The target is an archaeal dinitrogenase iron-molybdenum cofactor biosynthesis domain-containing protein, possibly one domain of it, with the sequence: MKVAIVHNKENDLSPLDMGEIISIVDTDEKKVSQYENPGFERVPGGKEIAMATILRLKPDALIVKDGMMCPGSYRMSMGRIKFAYLQEEKLDDVLPKLENVGDFLTDDIPVDVYREDD

The starting binder is an antibody Fv with these heavy-chain and light-chain variable domains: VH: QVQLVQSGAEVKKPGASVKVSCKASGYTFTDHSMHWVRQAPGQGLEWMGRIVPDNGDTKYAPRLQDRVTMTRDTSTSTVYMELSSLRSEDTAVYYCARINYEDEWYPDYWGQGTTVTVSS VL: DVVMTQSPLSLPVTLGQPASISCKSSQSLLLPMGMQFLNWFQQRPGQSPRRLIYEASDRASGVPDRFSGSGSGTDFTLKISRVEAEDVGVYYCMQIDENPYTFGQGTRLEIK

Structure prediction before any mutation:
Amino acid sequence: MKVAIVHNKENDLSPLDMGEIISIVDTDEKKVSQYENPGFERVPGGKEIAMATILRLKPDALIVKDGMMCPGSYRMSMGRIKFAYLQEEKLDDVLPKLENVGDFLTDDIPVDVYREDD
Amino acid sequence: QVQLVQSGAEVKKPGASVKVSCKASGYTFTDHSMHWVRQAPGQGLEWMGRIVPDNGDTKYAPRLQDRVTMTRDTSTSTVYMELSSLRSEDTAVYYCARINYEDEWYPDYWGQGTTVTVSS
Amino acid sequence: DVVMTQSPLSLPVTLGQPASISCKSSQSLLLPMGMQFLNWFQQRPGQSPRRLIYEASDRASGVPDRFSGSGSGTDFTLKISRVEAEDVGVYYCMQIDENPYTFGQGTRLEIK
């Protein structure tokens, strides 16, 4: 299974437009591939550009947290990938959980993941 | 079914201001940015700036930032572009154009254009 | 500012023959995963610009397959495989990678 994670250079999980890095974790081969995020700090449309990039990498799932997406990036993802809603803030804390990521996959994520705040 | 409908032609004197409107329909107004592009007679296209209708955030071309103001009214799905201190070189057709963030990231729909003539 | 340079600026073409328009940017538009925010527009006489090509090579909806885009980085090409009478107009490239967004000077396509 290939799992996408957006994070910064300090390995903090980040909103789609605030992480410099898109990591693809292959849980079967136990490999991590890392890509520069073209959506990083791009205004407007950074979250949508990041989602488009993620979708081109063809992951099975994306790790999400509150505030990570926007309505537009969520609409782009619908029917194309699944989600794992996790509470961890650091890449190192997420990676061990990916062995069982199949148990956390969902299509129905909290609105707080993609709702515009402020 | 997306439509951008602009206000009518204007004739102005140097030093005046002009305010052009662009009314959007056929999509969720706050989901995409609105851009303004102008074209002087017989000339190419010049990007003037954009507004994000959701929060009113603006970015202007540096050549114009002292004289251009963009606003929106979400209740009427309308954006406005105001250009002040008009000069003869501001004579142009002014277009609004939508950029769709979700798949294409280019101006996918254009208004019909508004001719602004600045003459002494 | 990113300068977009088109050539030729005037392009007389015989009906049914191919046409090719070059657009060069003053800096690379290539982003990760091959993304390039380079667009092509057609402006027929007396009309608003209309979409042709996005991401350098993807045809917009409703655009005939005789139009194709290619190129990468700084060098881009719009091709029309067989020019038709309705193809008369001015063609612009545009970058939306860096503010301010900028256009090429335009290429006027005419039937000779």

Residues are numbered sequentially along each chain shown, not by an antibody scheme. All structures and binding outcomes here come from computation, and none has been measured.

The site covers a target helix running from E48 to L57, the preceding loop with P38 and R42 to G45, and the strand residues Y35 and E36. A second helical stretch contributes P71, G72, R75 and M76. In the starting design, which is the first lead, CDR-H2 lies against target P44, CDR-H3 reaches both helical stretches, CDR-L1 lies between the strand and the first helix, and CDR-L3 meets target R42.

The first variant carries heavy-chain S33M in CDR-H1, where the serine only grazes target P44. The result is a predicted loss, and the starting design remains the lead. No reliable bound structure emerges, so the contacts of the methionine are unknown. One possibility is that a long side chain has too little room so near the target loop.

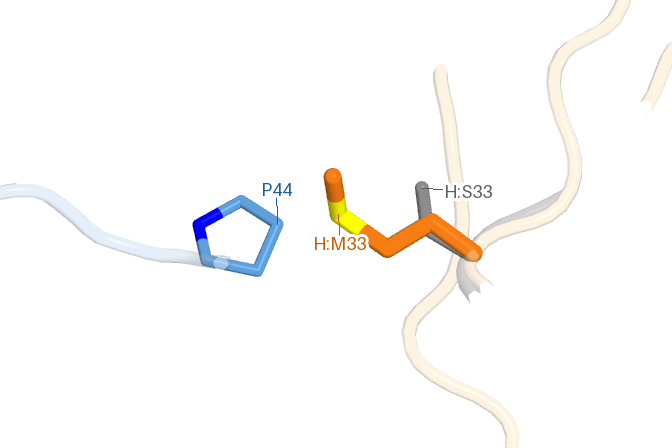
Heavy-chain S33M is laid onto the earlier design's pose beside target P44, with the old side chain in gray, the new one in orange and the target in blue. Each close-up shows one of several predicted models, with close polar atoms joined by dashes; the description keeps to bonds found in a majority of the models.

Light-chain N99E replaces a CDR-L3 asparagine that has no consistent contact with the target. It gives a large predicted gain, and the variant becomes the current lead. The glutamate just brushes target V43 and P44. Elsewhere, light-chain M33 trades target Y35 for R56, and light-chain M35 loses target I49. A negative charge may suit a loop that carries target R42, but the glutamate shows no salt bridge, and its contacts do not explain the size of the gain.

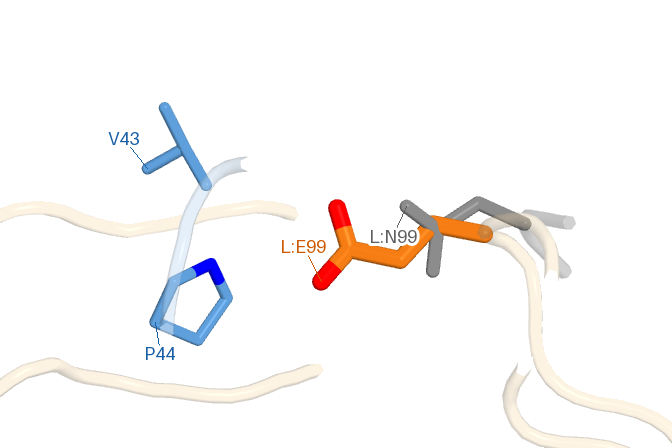
Light-chain N99E is shown with target V43 and P44.

The next variant pairs heavy-chain D31S with light-chain P32Y. In the current lead, the aspartate forms a salt bridge with target R75, and the proline rests against target E36 and P38. A large predicted loss follows, and neither replacement is kept. The complex cannot be modelled with confidence. Removing the charge pair or the proline's restraint on CDR-L1 could be responsible, but the two effects cannot be separated.

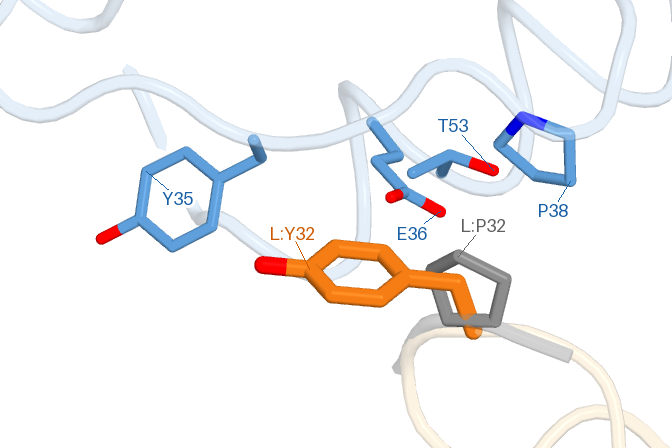
Light-chain P32Y is shown with target Y35, E36, P38 and T53.

Light-chain M35F alters a CDR-L1 methionine that lies against target P38 and R56. Predicted binding is essentially unchanged, so the current lead keeps methionine. The phenylalanine retains both contacts and adds target A52 and T53, while light-chain M33 loses its packing against target R56. The position appears to accept either hydrophobic side chain, with the ring's wider coverage perhaps offset by its neighbour's loss.

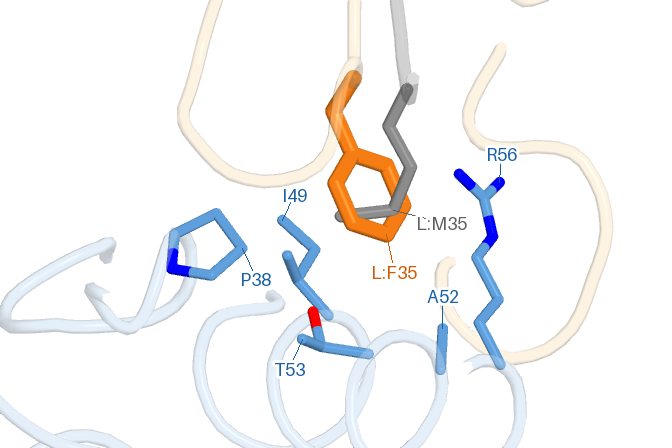
Light-chain M35F is shown among target P38, I49, A52, T53 and R56.

Heavy-chain S33N puts an amide in place of the serine at the edge of target P44. This variant shows a large predicted loss and is set aside. It yields no dependable pose to inspect. Since both a hydrophobic and a polar replacement fare worse here, the small size of serine may matter more than its polarity.

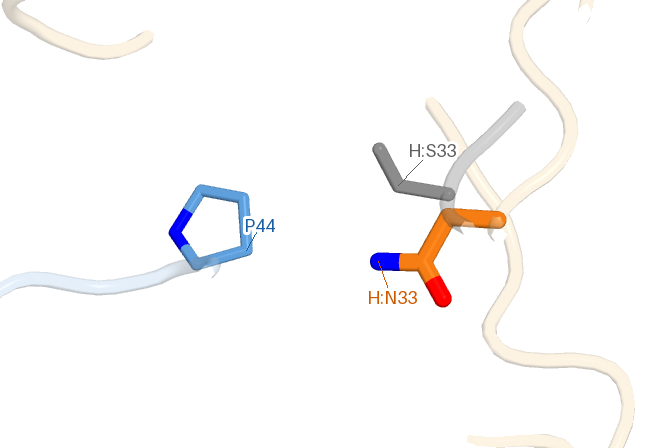
Heavy-chain S33N is shown beside target P44.

Heavy-chain Y101L is combined with light-chain P32Y. The original CDR-H3 tyrosine covers target P44, G45 and E48, and the proline contacts target E36 and P38. Together the replacements produce a large predicted loss, leaving the current lead in place. The leucine reaches only target P44, the new light-chain tyrosine lies against target Y35 instead of the proline's partners, and light-chain M35 loses target P38. Packing is disturbed on both chains, so either replacement could contribute.

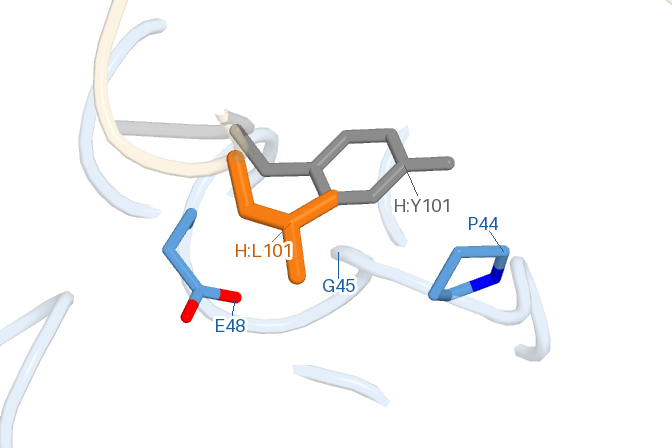
Heavy-chain Y101L is shown with target P44, G45 and E48.

Light-chain F37W enlarges a CDR-L1 ring that sits against target R42 and I49. The outcome is a predicted loss, and phenylalanine stays. Tryptophan touches the same target residues, but light-chain M35 no longer meets target P38. The bulkier ring may unsettle the surrounding loop without finding any new partner.

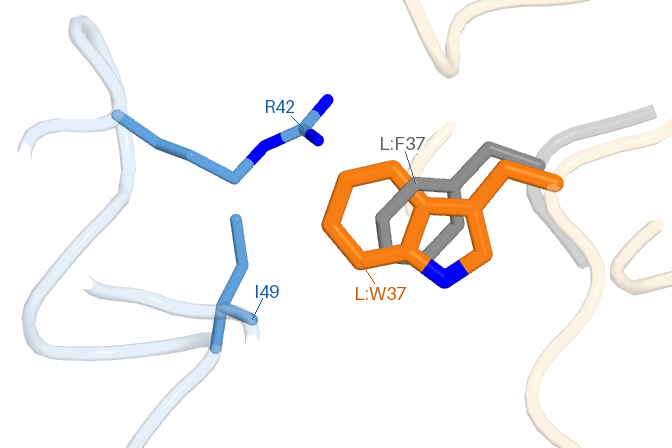
Light-chain F37W is shown with target R42 and I49.

Heavy-chain Y101I changes only the tyrosine that spans target P44, G45 and E48. The predicted loss is large, and the replacement is dropped. Isoleucine keeps contact with target E48 alone. As with leucine, a shorter, branched side chain seems unable to cover the junction of loop and helix as the flat ring does, and it has no hydroxyl to offer for hydrogen bonding.

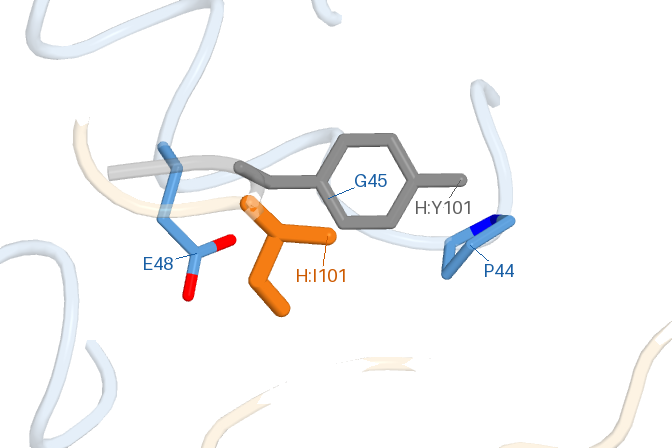
Heavy-chain Y101I is shown with target P44, G45 and E48.

In CDR-H2, heavy-chain R50Y replaces an arginine that hydrogen-bonds to the backbone of target V43 and leans on P44. The variant registers a predicted loss and is not carried forward. Tyrosine reproduces both interactions, although a backbone hydrogen bond between light-chain M33 and target R56 disappears. The local contacts do not account for the result, which may reflect the charge or flexibility of arginine.

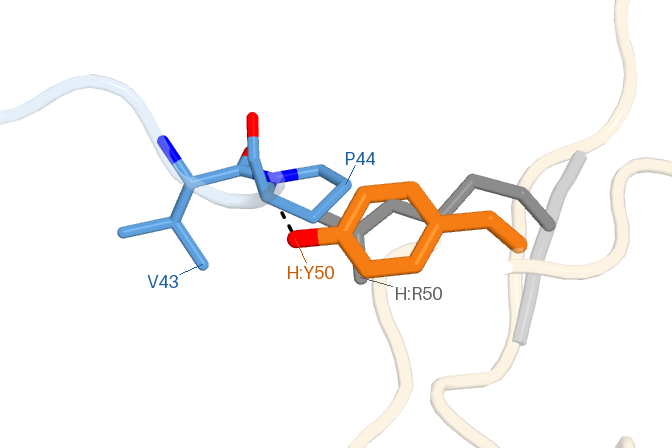
Heavy-chain R50Y is shown with target V43 and P44.

Heavy-chain E102R reverses the charge of a CDR-H3 glutamate that contacts target G72 and M76 and forms a salt bridge with R75. It brings a large predicted loss, so the current lead stands. The model gives no trustworthy placement for this variant. A plausible cause is repulsion between the new arginine and target R75, along with the cost of placing a positive charge near a nonpolar surface.

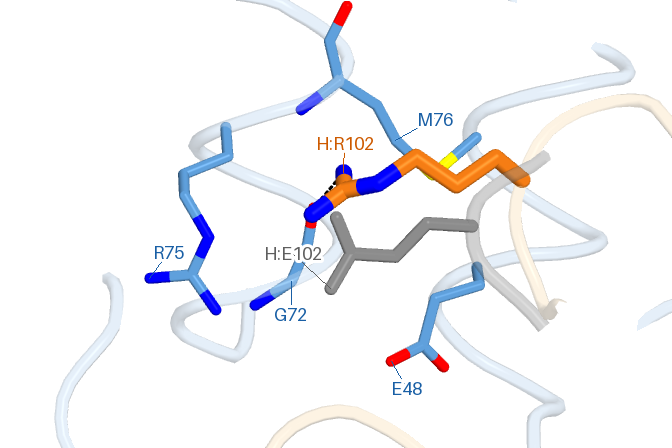
Heavy-chain E102R is shown with target E48, G72, R75 and M76.

Heavy-chain V52L/Y106W enlarges both a CDR-H2 valine that touches target P44 and a CDR-H3 tyrosine with no stable target contact. The pair yields a predicted gain, and both replacements join light-chain N99E in the current lead. Leucine still lies against target P44, and the tryptophan has no persistent partner in this model. Leucine may fit the proline ring more closely, or tryptophan may support the shape of CDR-H3, but neither is tested alone.

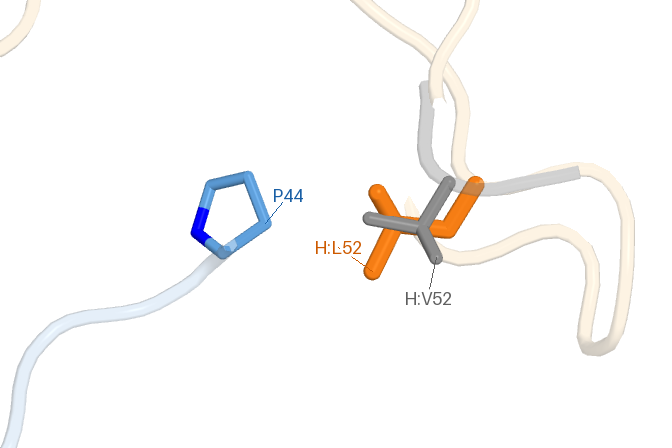
Heavy-chain V52L is shown beside target P44.

Heavy-chain E102F substitutes an aromatic ring for the glutamate that meets target G72 and M76 and pairs with R75. The result is a predicted gain, making this variant the current lead. The phenylalanine settles against target I49, A52 and M76. Heavy-chain Y101 exchanges its packing against target P44 and E48 for hydrogen bonds to target R42 and the P44 backbone. Heavy-chain D31 gives up its salt bridge with target R75 and touches P71. Covering the hydrophobic patch between the helices probably outweighs the lost charge pairs, though the rearranged neighbours may also help.

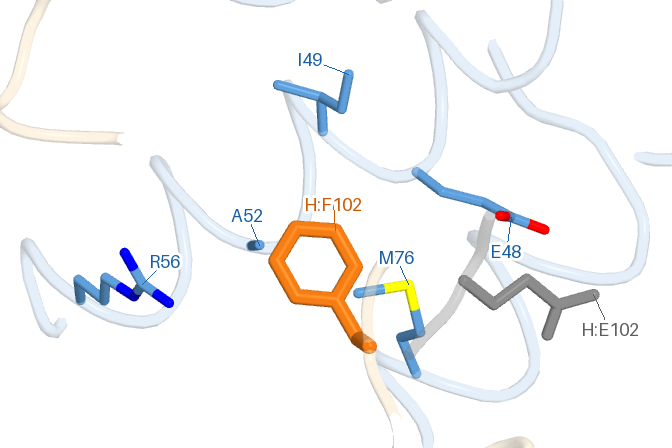
Heavy-chain E102F is shown with target E48, I49, A52, R56 and M76, with the old binder laid onto the new pose.

Another variant joins heavy-chain L52K to light-chain F37N, at positions that contact target P44 and I49, respectively. It incurs a large predicted loss, and both replacements are discarded. Each new side chain makes only glancing contact with the old partner. Light-chain L31 and D97 gain interactions with target R42, and light-chain E99 with P44, while the losses include the hydrogen bond from heavy-chain Y101 to target R42. Polar side chains likely cover these nonpolar target residues poorly, although the share of each replacement is unknown.

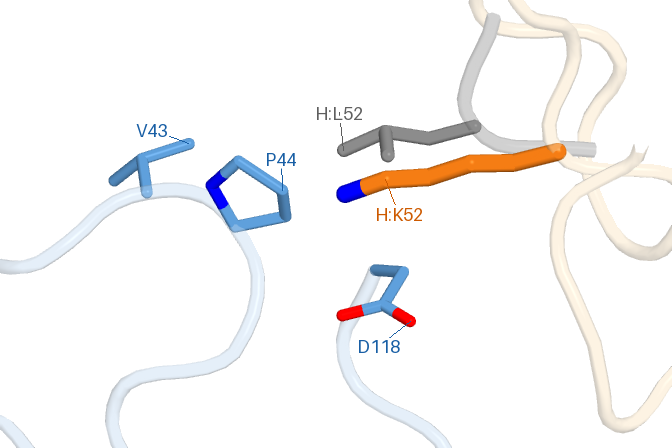
Heavy-chain L52K is shown with target V43, P44 and D118.

Heavy-chain F102M is tested with light-chain E99L. The phenylalanine sits on target I49, A52 and M76, and the glutamate skims target V43 and P44. The combination gives a large predicted loss, and the current lead is retained. Methionine holds only target A52, and leucine makes no lasting contact. Heavy-chain Y101 loses its hydrogen bonds and heavy-chain D31 leaves target P71, although light-chain F37 and D97 gain interactions with target R42. Thinner coverage of the hydrophobic patch and removal of the negative charge are both plausible causes.

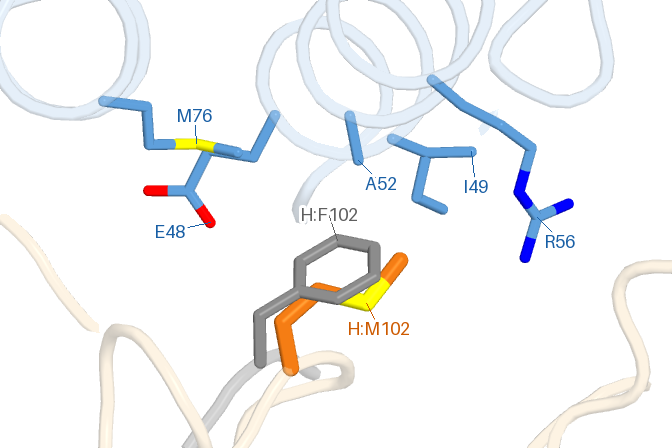
Heavy-chain F102M is shown with target E48, I49, A52, R56 and M76.

The best design of the series carries heavy-chain V52L/E102F/Y106W and light-chain N99E, and shows a large predicted gain over the start. Its sequence is: VH: QVQLVQSGAEVKKPGASVKVSCKASGYTFTDHSMHWVRQAPGQGLEWMGRILPDNGDTKYAPRLQDRVTMTRDTSTSTVYMELSSLRSEDTAVYYCARINYFDEWWPDYWGQGTTVTVSS VL: DVVMTQSPLSLPVTLGQPASISCKSSQSLLLPMGMQFLNWFQQRPGQSPRRLIYEASDRASGVPDRFSGSGSGTDFTLKISRVEAEDVGVYYCMQIDEEPYTFGQGTRLEIK

Its interface is modelled with confidence. In this structure, heavy-chain W106 does engage the target, at E48, G72, R75 and M76, and heavy-chain W105 lies against target L55, M76 and R80. Salt bridges link heavy-chain D31 to target R115, heavy-chain E104 to target R80, and light-chain E55 to target R56.

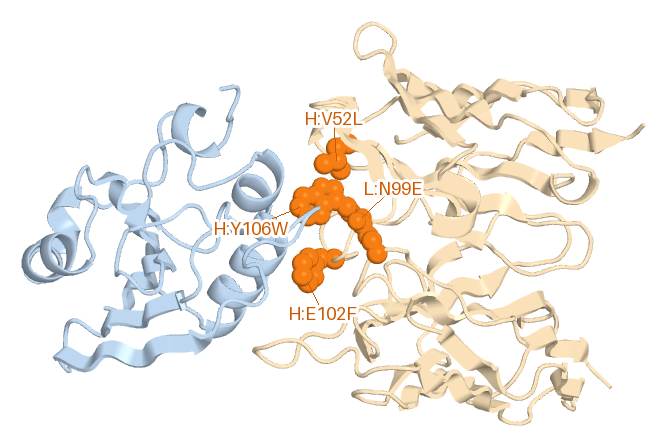
The whole final complex is shown with the target in pale blue, the binder in pale orange and the side chains that differ from the start as orange spheres.

Against this target, the predictions favor an aromatic CDR-H3, with tyrosine at heavy-chain 101 beside the target loop and phenylalanine at heavy-chain 102 over target I49, A52 and M76. Leucine at heavy-chain 52 and tryptophan at heavy-chain 106 are favored as a pair. Around target P44, the preferred residues are glutamate at light-chain 99, arginine at heavy-chain 50 and a small serine at heavy-chain 33. CDR-L1 supplies nonpolar packing through light-chain P32, M33 and F37, with either methionine or phenylalanine at light-chain 35.

The predictions disfavor larger residues at heavy-chain 33, branched aliphatic residues at heavy-chain 101, arginine at heavy-chain 102, tyrosine at heavy-chain 50 and tryptophan at light-chain 37. On the weaker evidence of paired replacements, they also argue against tyrosine at light-chain 32 and polar side chains at heavy-chain 52 and light-chain 37.